# An antibody Fv against a RelE/ParE family toxin

The target is a type II toxin-antitoxin system RelE/ParE family toxin from Planctomycetales, possibly one domain of it.

Target sequence: MSRRVSLTDRARRQLDDAAEWWSKNRSAEQAERWADLFTQAILDLGESAQRQPRARESKSLPIELRELLFGLGKKPSHRALFAIRPDQVVVYAIRHVSQSDVGIDDL

Starting Fv: VH: QVQLVQSGAEVKKPGASVKVSCKASGYTFTDYGIHWVRQAPGQGLEYMGWISTADGNTNYAQKFQGRVTMTRDTSISTVYMEVRRLRSDDTAVYYCATSNYESAVWGQGTLVTVSS VL: DIVMTQSPSSLSASVGDRVTITCRASQNIFLFFHWYQHEPGKAPKLLIYAAKKLKGGVTSRFSGSGSGTDFTLTISTLQPEDFATYYCLQLISETDTFGGGTKVDIK

Backbone model:
């Protein structure tokens, strides 16, 4: 069995914002492809969350954050920041890899 | 094997409360939360909410906020779902299900009938 | 809140027919979407998860397509055991939402 994977309201908006950026700056087709593959990778965290590395922010936060890196090309473009609970995986943020570190106020 | 066993059918009057149990076996109870879904006669499936078995946190669908309470007892691997101030349109089969979506296990269902 | 609009609400079909059922989300839910089959008196059965992935043990006559807001379940060659009610489900938010269901009846 796999864990439930859910997004906070903030993470959902960030995912939508990222998809919109792709649509405006590349194409609707690229945006759809990016969103499909990234959300599939996010849903796969129900099985794979414990194998993902800890996020660099984890040491300065009261919760253990992990990251899922994703990109269509050779290098990742985005990260999903999530925590593992015994019975669920919660995605707190979707960030471009170049954005500053997530603080407690961003969760 | 993973199994969810629900309490038996109940008949209630309007204004009463009902508490349905869902006992889990075949896995570590706190590894997976429990969803509750109901189906009224002639109607579709209706999502009610979810409880984390690890910490007891709940998320209820807006329609049920204020009338539904979900709890768990980790010592007996059991989740409870209570509906208060019952109405005739709360007549339904109530199902519990594990929180995983690739291999969800469902309880057998509990018929709750609300009639005067 | 996310509304799932499923159509048609019912249909009549014969064994061997190709059946198509649609579901539309009121907002972008990406691939956070499942298809269920339900026979009265039995627990619901997962057919398709993540919009497009066939659940293990489910016949390949079932397929899912779409992402974002528009999703389709297809039964390529209807069999006697496929006469049931079908439900879509969104799972991107903290609470799920089912569509209204599509009853597939024998003609």
């Amino acid at each position: 069995m796999s864990r439930r994977v859910s997004l906070t309201d903030r993470a959902r908006r960030q995912l939508d914002d990222a998809a919109e950026w792709w649509s405006k700056n590349r194409s609707a087709e690229q945006a759809e492809r990016w969103a499909d593959l990234f959300t599939q990778a996010i849903l796969d965290l129900g099985e794979s969350a414990q194998r993902q590395p800890r996020a660099r922010e984890s040491k300065s936060l009261p919760i253990e954050l992990r990251e899922l890196l994703f990109g269509l090309g050779k290098k990742p473009s985005h990260r999903a920041l999530f925590a593992i609970r015994p019975d669920q995986v919660v995605v707190y943020a979707i960030r471009h890899v170049s954005q500053s570190d997530v603080g407690i106020d961003d969760l | 094997q993973v199994q969810l066993v629900q309490s038996g059918a109940e008949v209630k009057k309007p204004g009463a409360s009902v508490k349905v149990s869902c006992k889990a076996s075949g896995y570590t109870f706190t590894d997976y939360g429990i969803h509750w879904v109901r189906q009224a006669p002639g109607q579709g499936l209706e999502y009610m909410g979810w409880i984390s078995t690890a910490d007891g946190n709940t998320n209820y669908a807006q329609k049920f906020q204020g009338r539904v309470t979900m709890t768990r007892d980790t010592s007996i691997s059991t989740v409870y779902m209570e509906v208060r101030r019952l109405r005739s349109d709360d007549t339904a089969v109530y199902y519990c299900a594990t929180s995983n979506y690739e291999s969800a296990v469902w309880g057998q269902g509990t018929l709750v009938t609300v009639s005067s | 809140d996310i509304v799932m609009t499923q159509s048609p609400s019912s249909l009549s079909a014969s064994v061997g027919d190709r059946v198509t059922i649609t579901c539309r989300a009121s907002q972008n839910i990406f691939l956070f979407f499942h298809w269920y089959q339900h026979e009265p008196g039995k627990a619901p059965k997962l057919l398709i998860y993540a919009a497009k992935k066939l659940k293990g043990g489910v016949t390949s006559r079932f397929s899912g397509s779409g992402s974002g807001t528009d999703f389709t379940l297809t039964i390529s060659t209807l069999q006697p055991e496929d006469f049931a009610t079908y439900y879509c489900l969104q799972l991107i938010s903290e609470t799920d939402t089912f569509g209204g269901g599509t009853k597939v009846d024998i003609k």

All structures and binding calls here are computed predictions, not measurements. Numbering is sequential along each chain. Binder residues carry VH or VL; unprefixed residues are the target's.

Initially, VH covers the target's N-terminus and hydrogen-bonds to loop residue D87. VL F30 and VL F32 rest against a helical face including L15, T39, I42 and L43. VL D96 forms a salt bridge with R4, and VL K52 with D36. Each mutant is built on the incumbent, the best design so far.

## Mutant 1

Entry for VH S52P with VL F32L: relative to the starting design, predicted binding deteriorates sharply. Proline lacks the hydroxyl that bonded to D87. The smaller leucine keeps L43 but loses L7, T39 and I42. Either loss could be responsible.

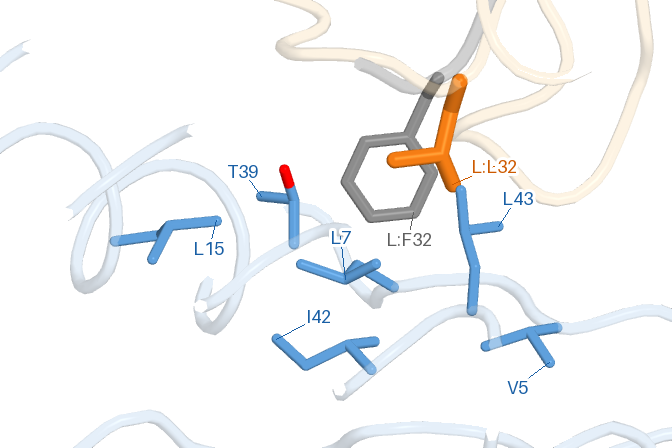
VL F32L near L7, T39, I42 and L43, with the old side chain gray, the new one orange and target residues blue. Here and below, any dashes link polar atoms that lie close in one sampled model; only those that persist from model to model count as bonds in the text.

## Mutant 2

Next is VL F32W, and the predicted call is enhanced binding. In CDR-L1, tryptophan retains phenylalanine's contacts with L7, T39, I42 and L43 and adds a hydrogen bond to the V5 backbone. A large ring with an NH donor appears to suit this mostly hydrophobic patch. This mutant becomes the incumbent.

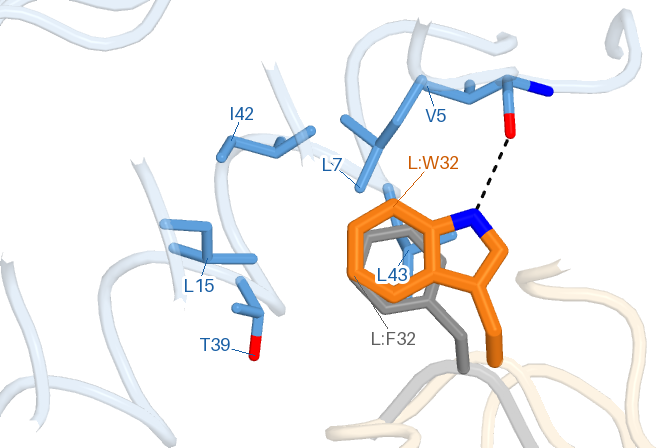
VL F32W near V5, L7, T39, I42 and L43.

## Mutant 3

In modelled binding, VL W32H with VL L91W is a large step backward. Histidine preserves the V5 bond but loses L7, T39 and I42, suggesting that a donor cannot substitute for hydrophobic bulk. However, VL W91 also trades packing against R4 for L43, so the blame is unresolved.

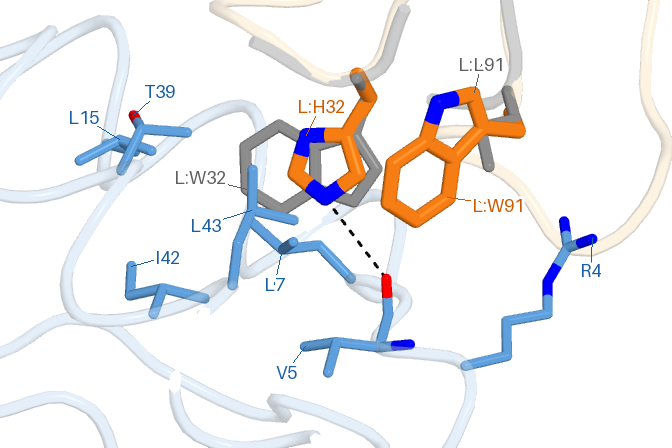
VL W32H and VL L91W near R4, V5, L7 and L43.

## Mutant 4

With VH S103I and VL I92D, binding drops steeply, per the model. VH S103 only grazed M1, while VL I92 lay against L7 and R12. A charge beside L7 may be costly, but the mutant cannot be placed reliably enough to tell.

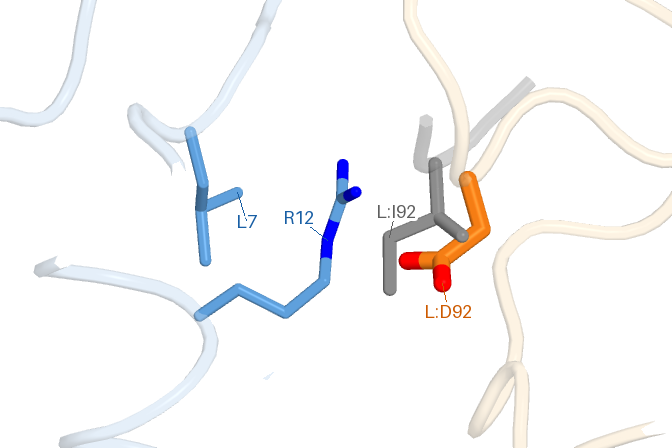
VL I92D near L7 and R12.

## Mutant 5

Entry for VH Y101W with VL L31H: predicted binding deteriorates badly. In CDR-H3, tyrosine touched R4, V5 and L43, whereas tryptophan finds no stable contact. VL H31 adds hydrogen bonds to T39 and Q40, but VL W32 loses its bond to V5 and VL K53 its salt bridge to D44.

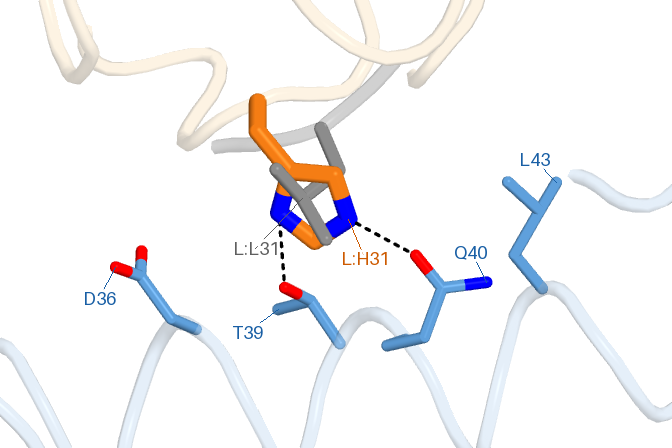
VL L31H near D36, T39 and Q40.

## Mutant 6

For VH T53M with VL F30A, the predicted call is greatly reduced binding. Alanine removes the ring that covered L15, D16, A35 and T39, a plausible cost. VH T53 bonded to D87 through its backbone, and whether methionine preserves this is unclear because the modelled complex is unreliable.

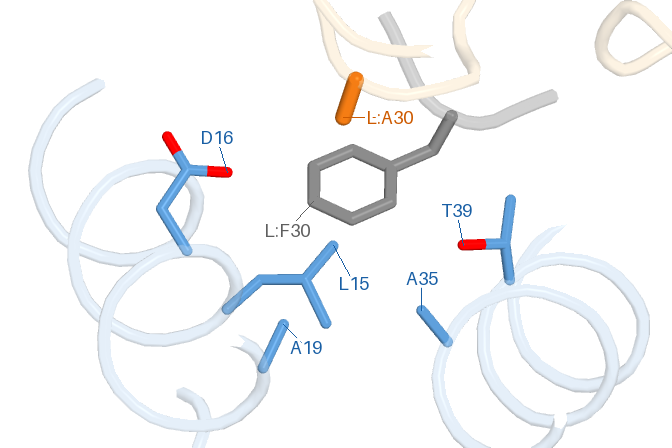
VL F30A near L15, D16, A35 and T39.

## Mutant 7

In predicted binding, VH S52N with VL L31N falls far behind the incumbent. VH N52 still bonds to D87, but neighbouring VH T53 no longer does. VL N31 exchanges leucine's packing against T39 and Q40 for a hydrogen bond to T39, perhaps a poor substitute for nonpolar cover.

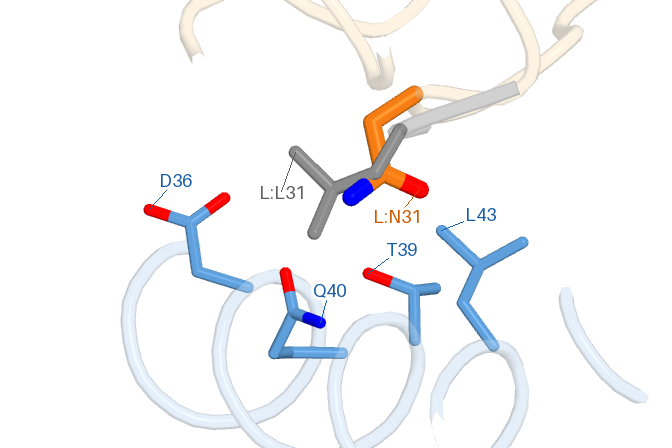
VL L31N near T39 and Q40.

## Mutant 8

With VH S99I and VH E102N, binding rises, per the model. VH I99 gains a backbone hydrogen bond to R4, which serine hardly reached. VH E102 sat near the like-charged E47; neutral asparagine bonds to it and still engages S2. VH Y101 exchanges its V5 bond for bonds to Q40 and D44. Relieved repulsion may help, though neither change is isolated. Both enter the incumbent.

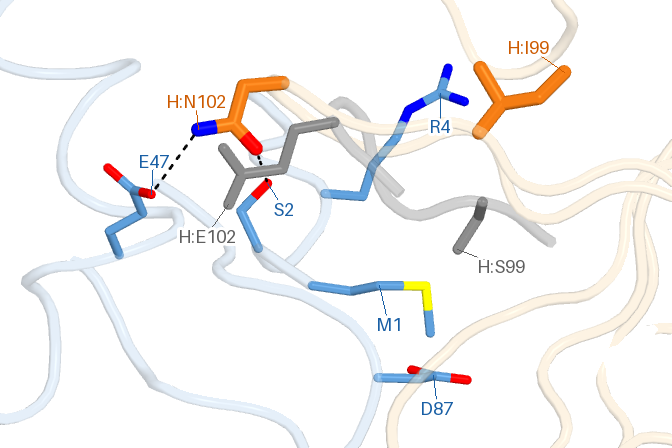
VH S99I and VH E102N near S2, R4 and E47.

## Mutant 9

Entry for VH I99S with VL N28H: computed binding deteriorates. Restoring serine loses the backbone bond to R4, and VH Y101 releases Q40 and D44. VL position 28 only brushes D16 before and after. Isoleucine may therefore help shape CDR-H3, although a cost from histidine cannot be excluded.

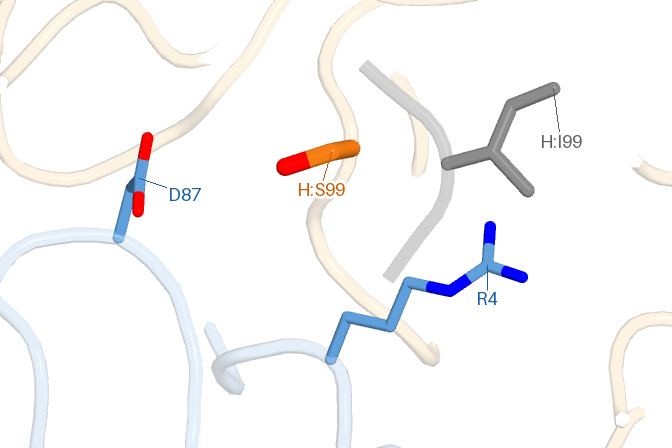
VH I99S near R4 and D87.

## Mutant 10

For VH Y32H with VL D96M, the predicted call is reduced binding. Histidine stays against M1 and R3 but loses tyrosine's bond to the M1 backbone. Uncharged methionine gives up the salt bridge to R4, and the bond from VH I99 to R4 also disappears.

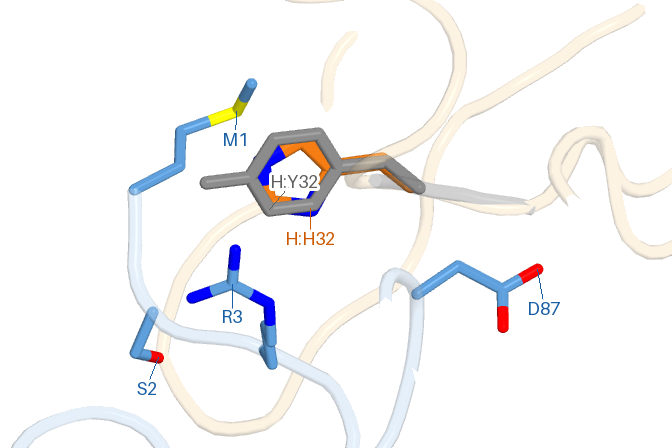
VH Y32H near M1, S2 and R3.

## Mutant 11

In modelled binding, VH Y101W alone is a step backward. Tryptophan bonds to S2 and the L43 backbone in place of tyrosine's Q40 and D44. The salt bridge between VL K53 and D44 also breaks, suggesting that the bulkier ring disturbs its neighbours.

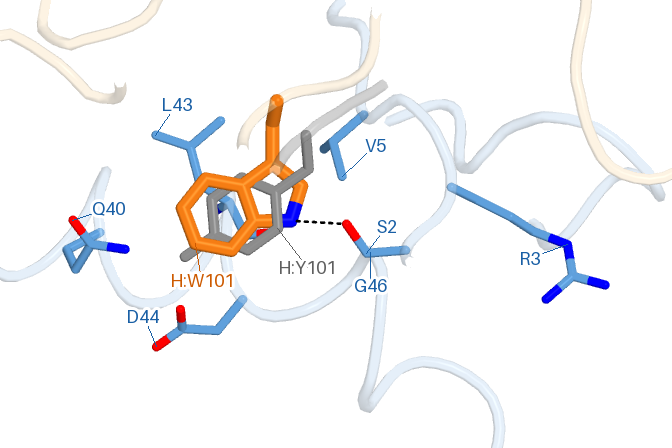
VH Y101W near S2, Q40, L43 and D44.

## Mutant 12

With VL L31Y and VL K53R, binding drops sharply, per the model. Tyrosine bonds to D36 but leaves Q40, while arginine bonds to Q40 and keeps the D44 salt bridge. VL F30 loses A35, and VH Y101 its Q40 bond. Crowding by the larger side chains is one possible explanation.

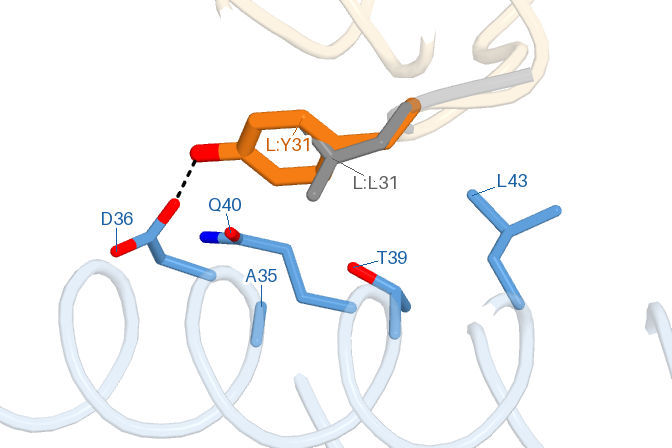
VL L31Y near D36, T39 and Q40.

## Mutant 13

Entry for VH T30Q: predicted binding is essentially unchanged. Both side chains merely skim P86 and D87, so this CDR-H1 position seems peripheral. The incumbent stays.

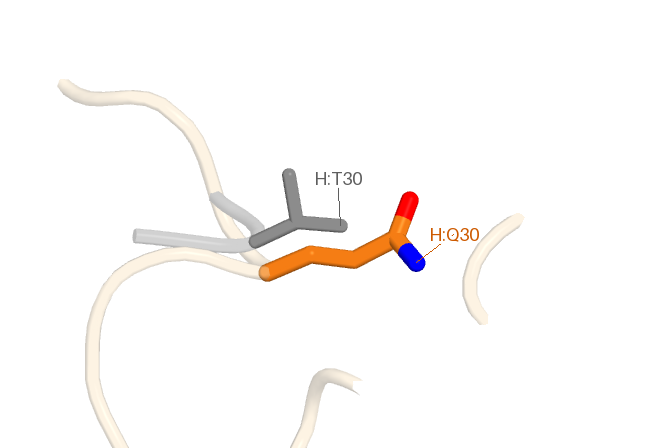
VH T30Q, with no target residue close enough to draw.

## Mutant 14

For VH N100T, the predicted call is little effect on binding. Threonine keeps the S2 contact, bonds to its backbone and reaches R3. Losses nearby, including the bond from VH Y101 to Q40, may cancel those gains. The change is not kept.

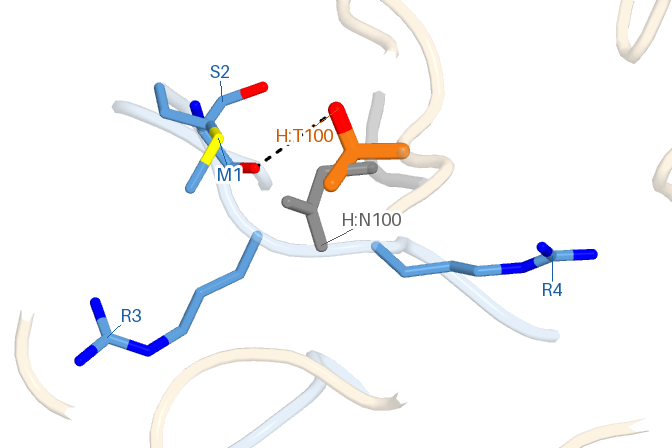
VH N100T near S2 and R3.

## Mutant 15

In computed binding, VH G33V is a setback. Valine presses against D87, which glycine scarcely reached, but VH I99 loses its R4 bond and VL K53 its D44 salt bridge. Despite new salt bridging from VH D55 to R85, the added bulk may seat the Fv less well.

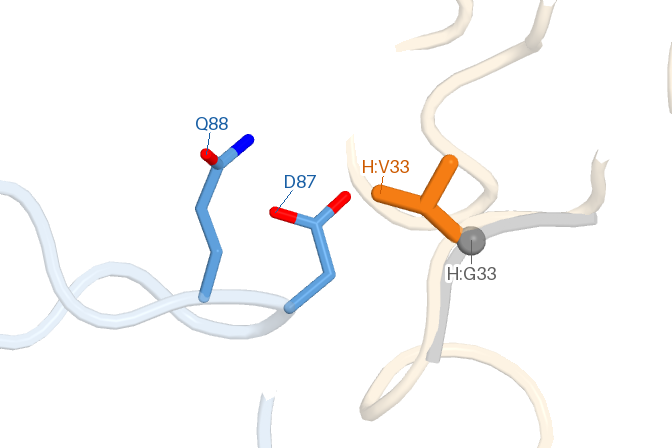
VH G33V near D87 and Q88.

## Mutant 16

With VH Y32H and VL F30Y, binding rises, per the model. VL Y30 keeps the ring against L15, A35 and T39 and adds a hydrogen bond to D16, whose carboxylate suits a hydroxyl donor. VH H32 bonds to the backbone of S2 instead of M1, and VH N100 also engages that backbone. Both changes enter the incumbent, with credit unresolved. Since VH Y32H also appeared in mutant 10, the loss there may owe more to VL D96M.

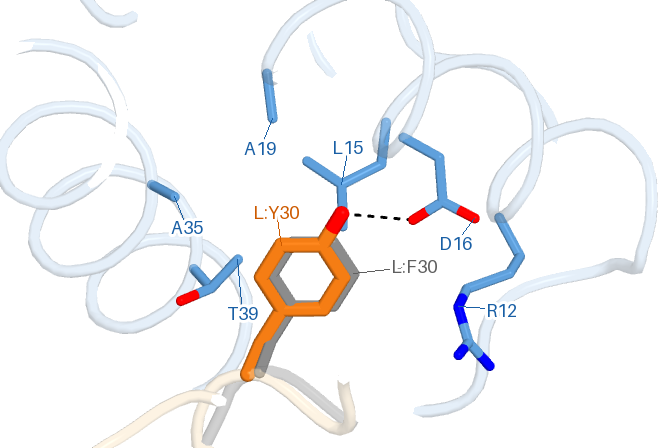
VL F30Y near L15, D16, A35 and T39.

## Mutant 17

Entry for VH D31M: predicted binding stays about level. Methionine gives up aspartate's salt bridge to R3, while VH H35 gains a bond to R4. The bridge seems dispensable or compensated. The incumbent stays.

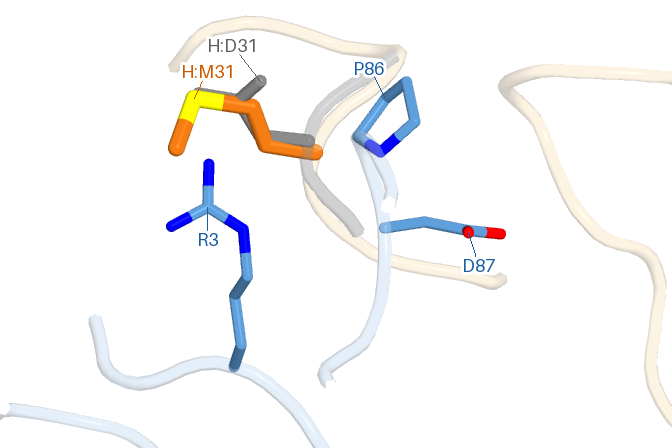
VH D31M near R3, P86 and D87.

## Mutant 18

For VH Y101S, the predicted call is no appreciable effect on binding. Serine sheds tyrosine's contacts, including Q40, L43 and D44, and bonds to the V5 backbone, while VH N100 gains a bond to the R4 backbone. These contacts do not readily explain the tie, but it suggests tryptophan's problem was bulk more than lost tyrosine bonds. The change is not kept.

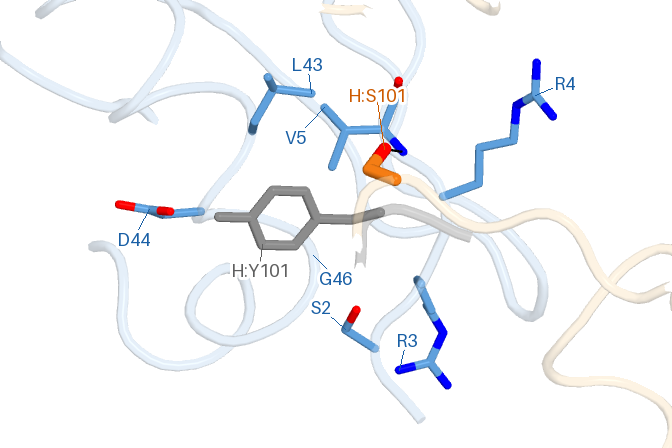
VH Y101S near V5, L43 and D44.

## What the predictions favor

The best design is mutant 16, carrying VH Y32H, VH S99I, VH E102N, VL F30Y and VL F32W. It is predicted to bind far better than the starting design, with a confidently modelled interface.

Final Fv: VH: QVQLVQSGAEVKKPGASVKVSCKASGYTFTDHGIHWVRQAPGQGLEYMGWISTADGNTNYAQKFQGRVTMTRDTSISTVYMEVRRLRSDDTAVYYCATINYNSAVWGQGTLVTVSS VL: DIVMTQSPSSLSASVGDRVTITCRASQNIYLWFHWYQHEPGKAPKLLIYAAKKLKGGVTSRFSGSGSGTDFTLTISTLQPEDFATYYCLQLISETDTFGGGTKVDIK

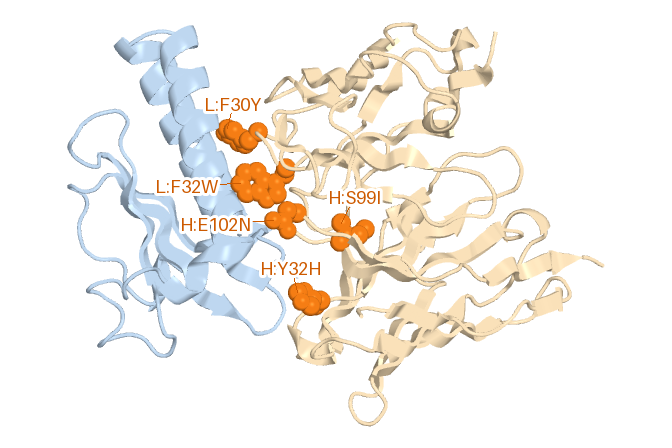
The final complex, with the target pale blue, the binder pale orange and side chains that differ from the start as orange spheres.

On the helical face, the predictions favor large aromatics with hydrogen-bond donors. The clearest case is VL W32, covering L7, T39, I42 and L43 while bonding to V5. VL Y30 similarly covers L15 and A35 while bonding to D16. Along the N-terminus, the favored design combines VH H32 at S2, VH I99 with its backbone toward R4, and neutral, polar VH N102 beside E47.

On evidence from paired changes only, the predictions also favor keeping nonpolar VL L31 and VL I92, acidic VL D96 opposite R4, and small VH S52 at D87. VH positions 30, 31 and 100 tolerate the substitutions tried, and VH 101 accepts tyrosine or serine.

They disfavor valine at VH 33 and tryptophan at VH 101 and, less certainly, shrinking the CDR-L1 aromatics or placing an acid beside E47. New hydrogen bonds alone do not ensure better predicted binding, particularly when neighbouring contacts are lost.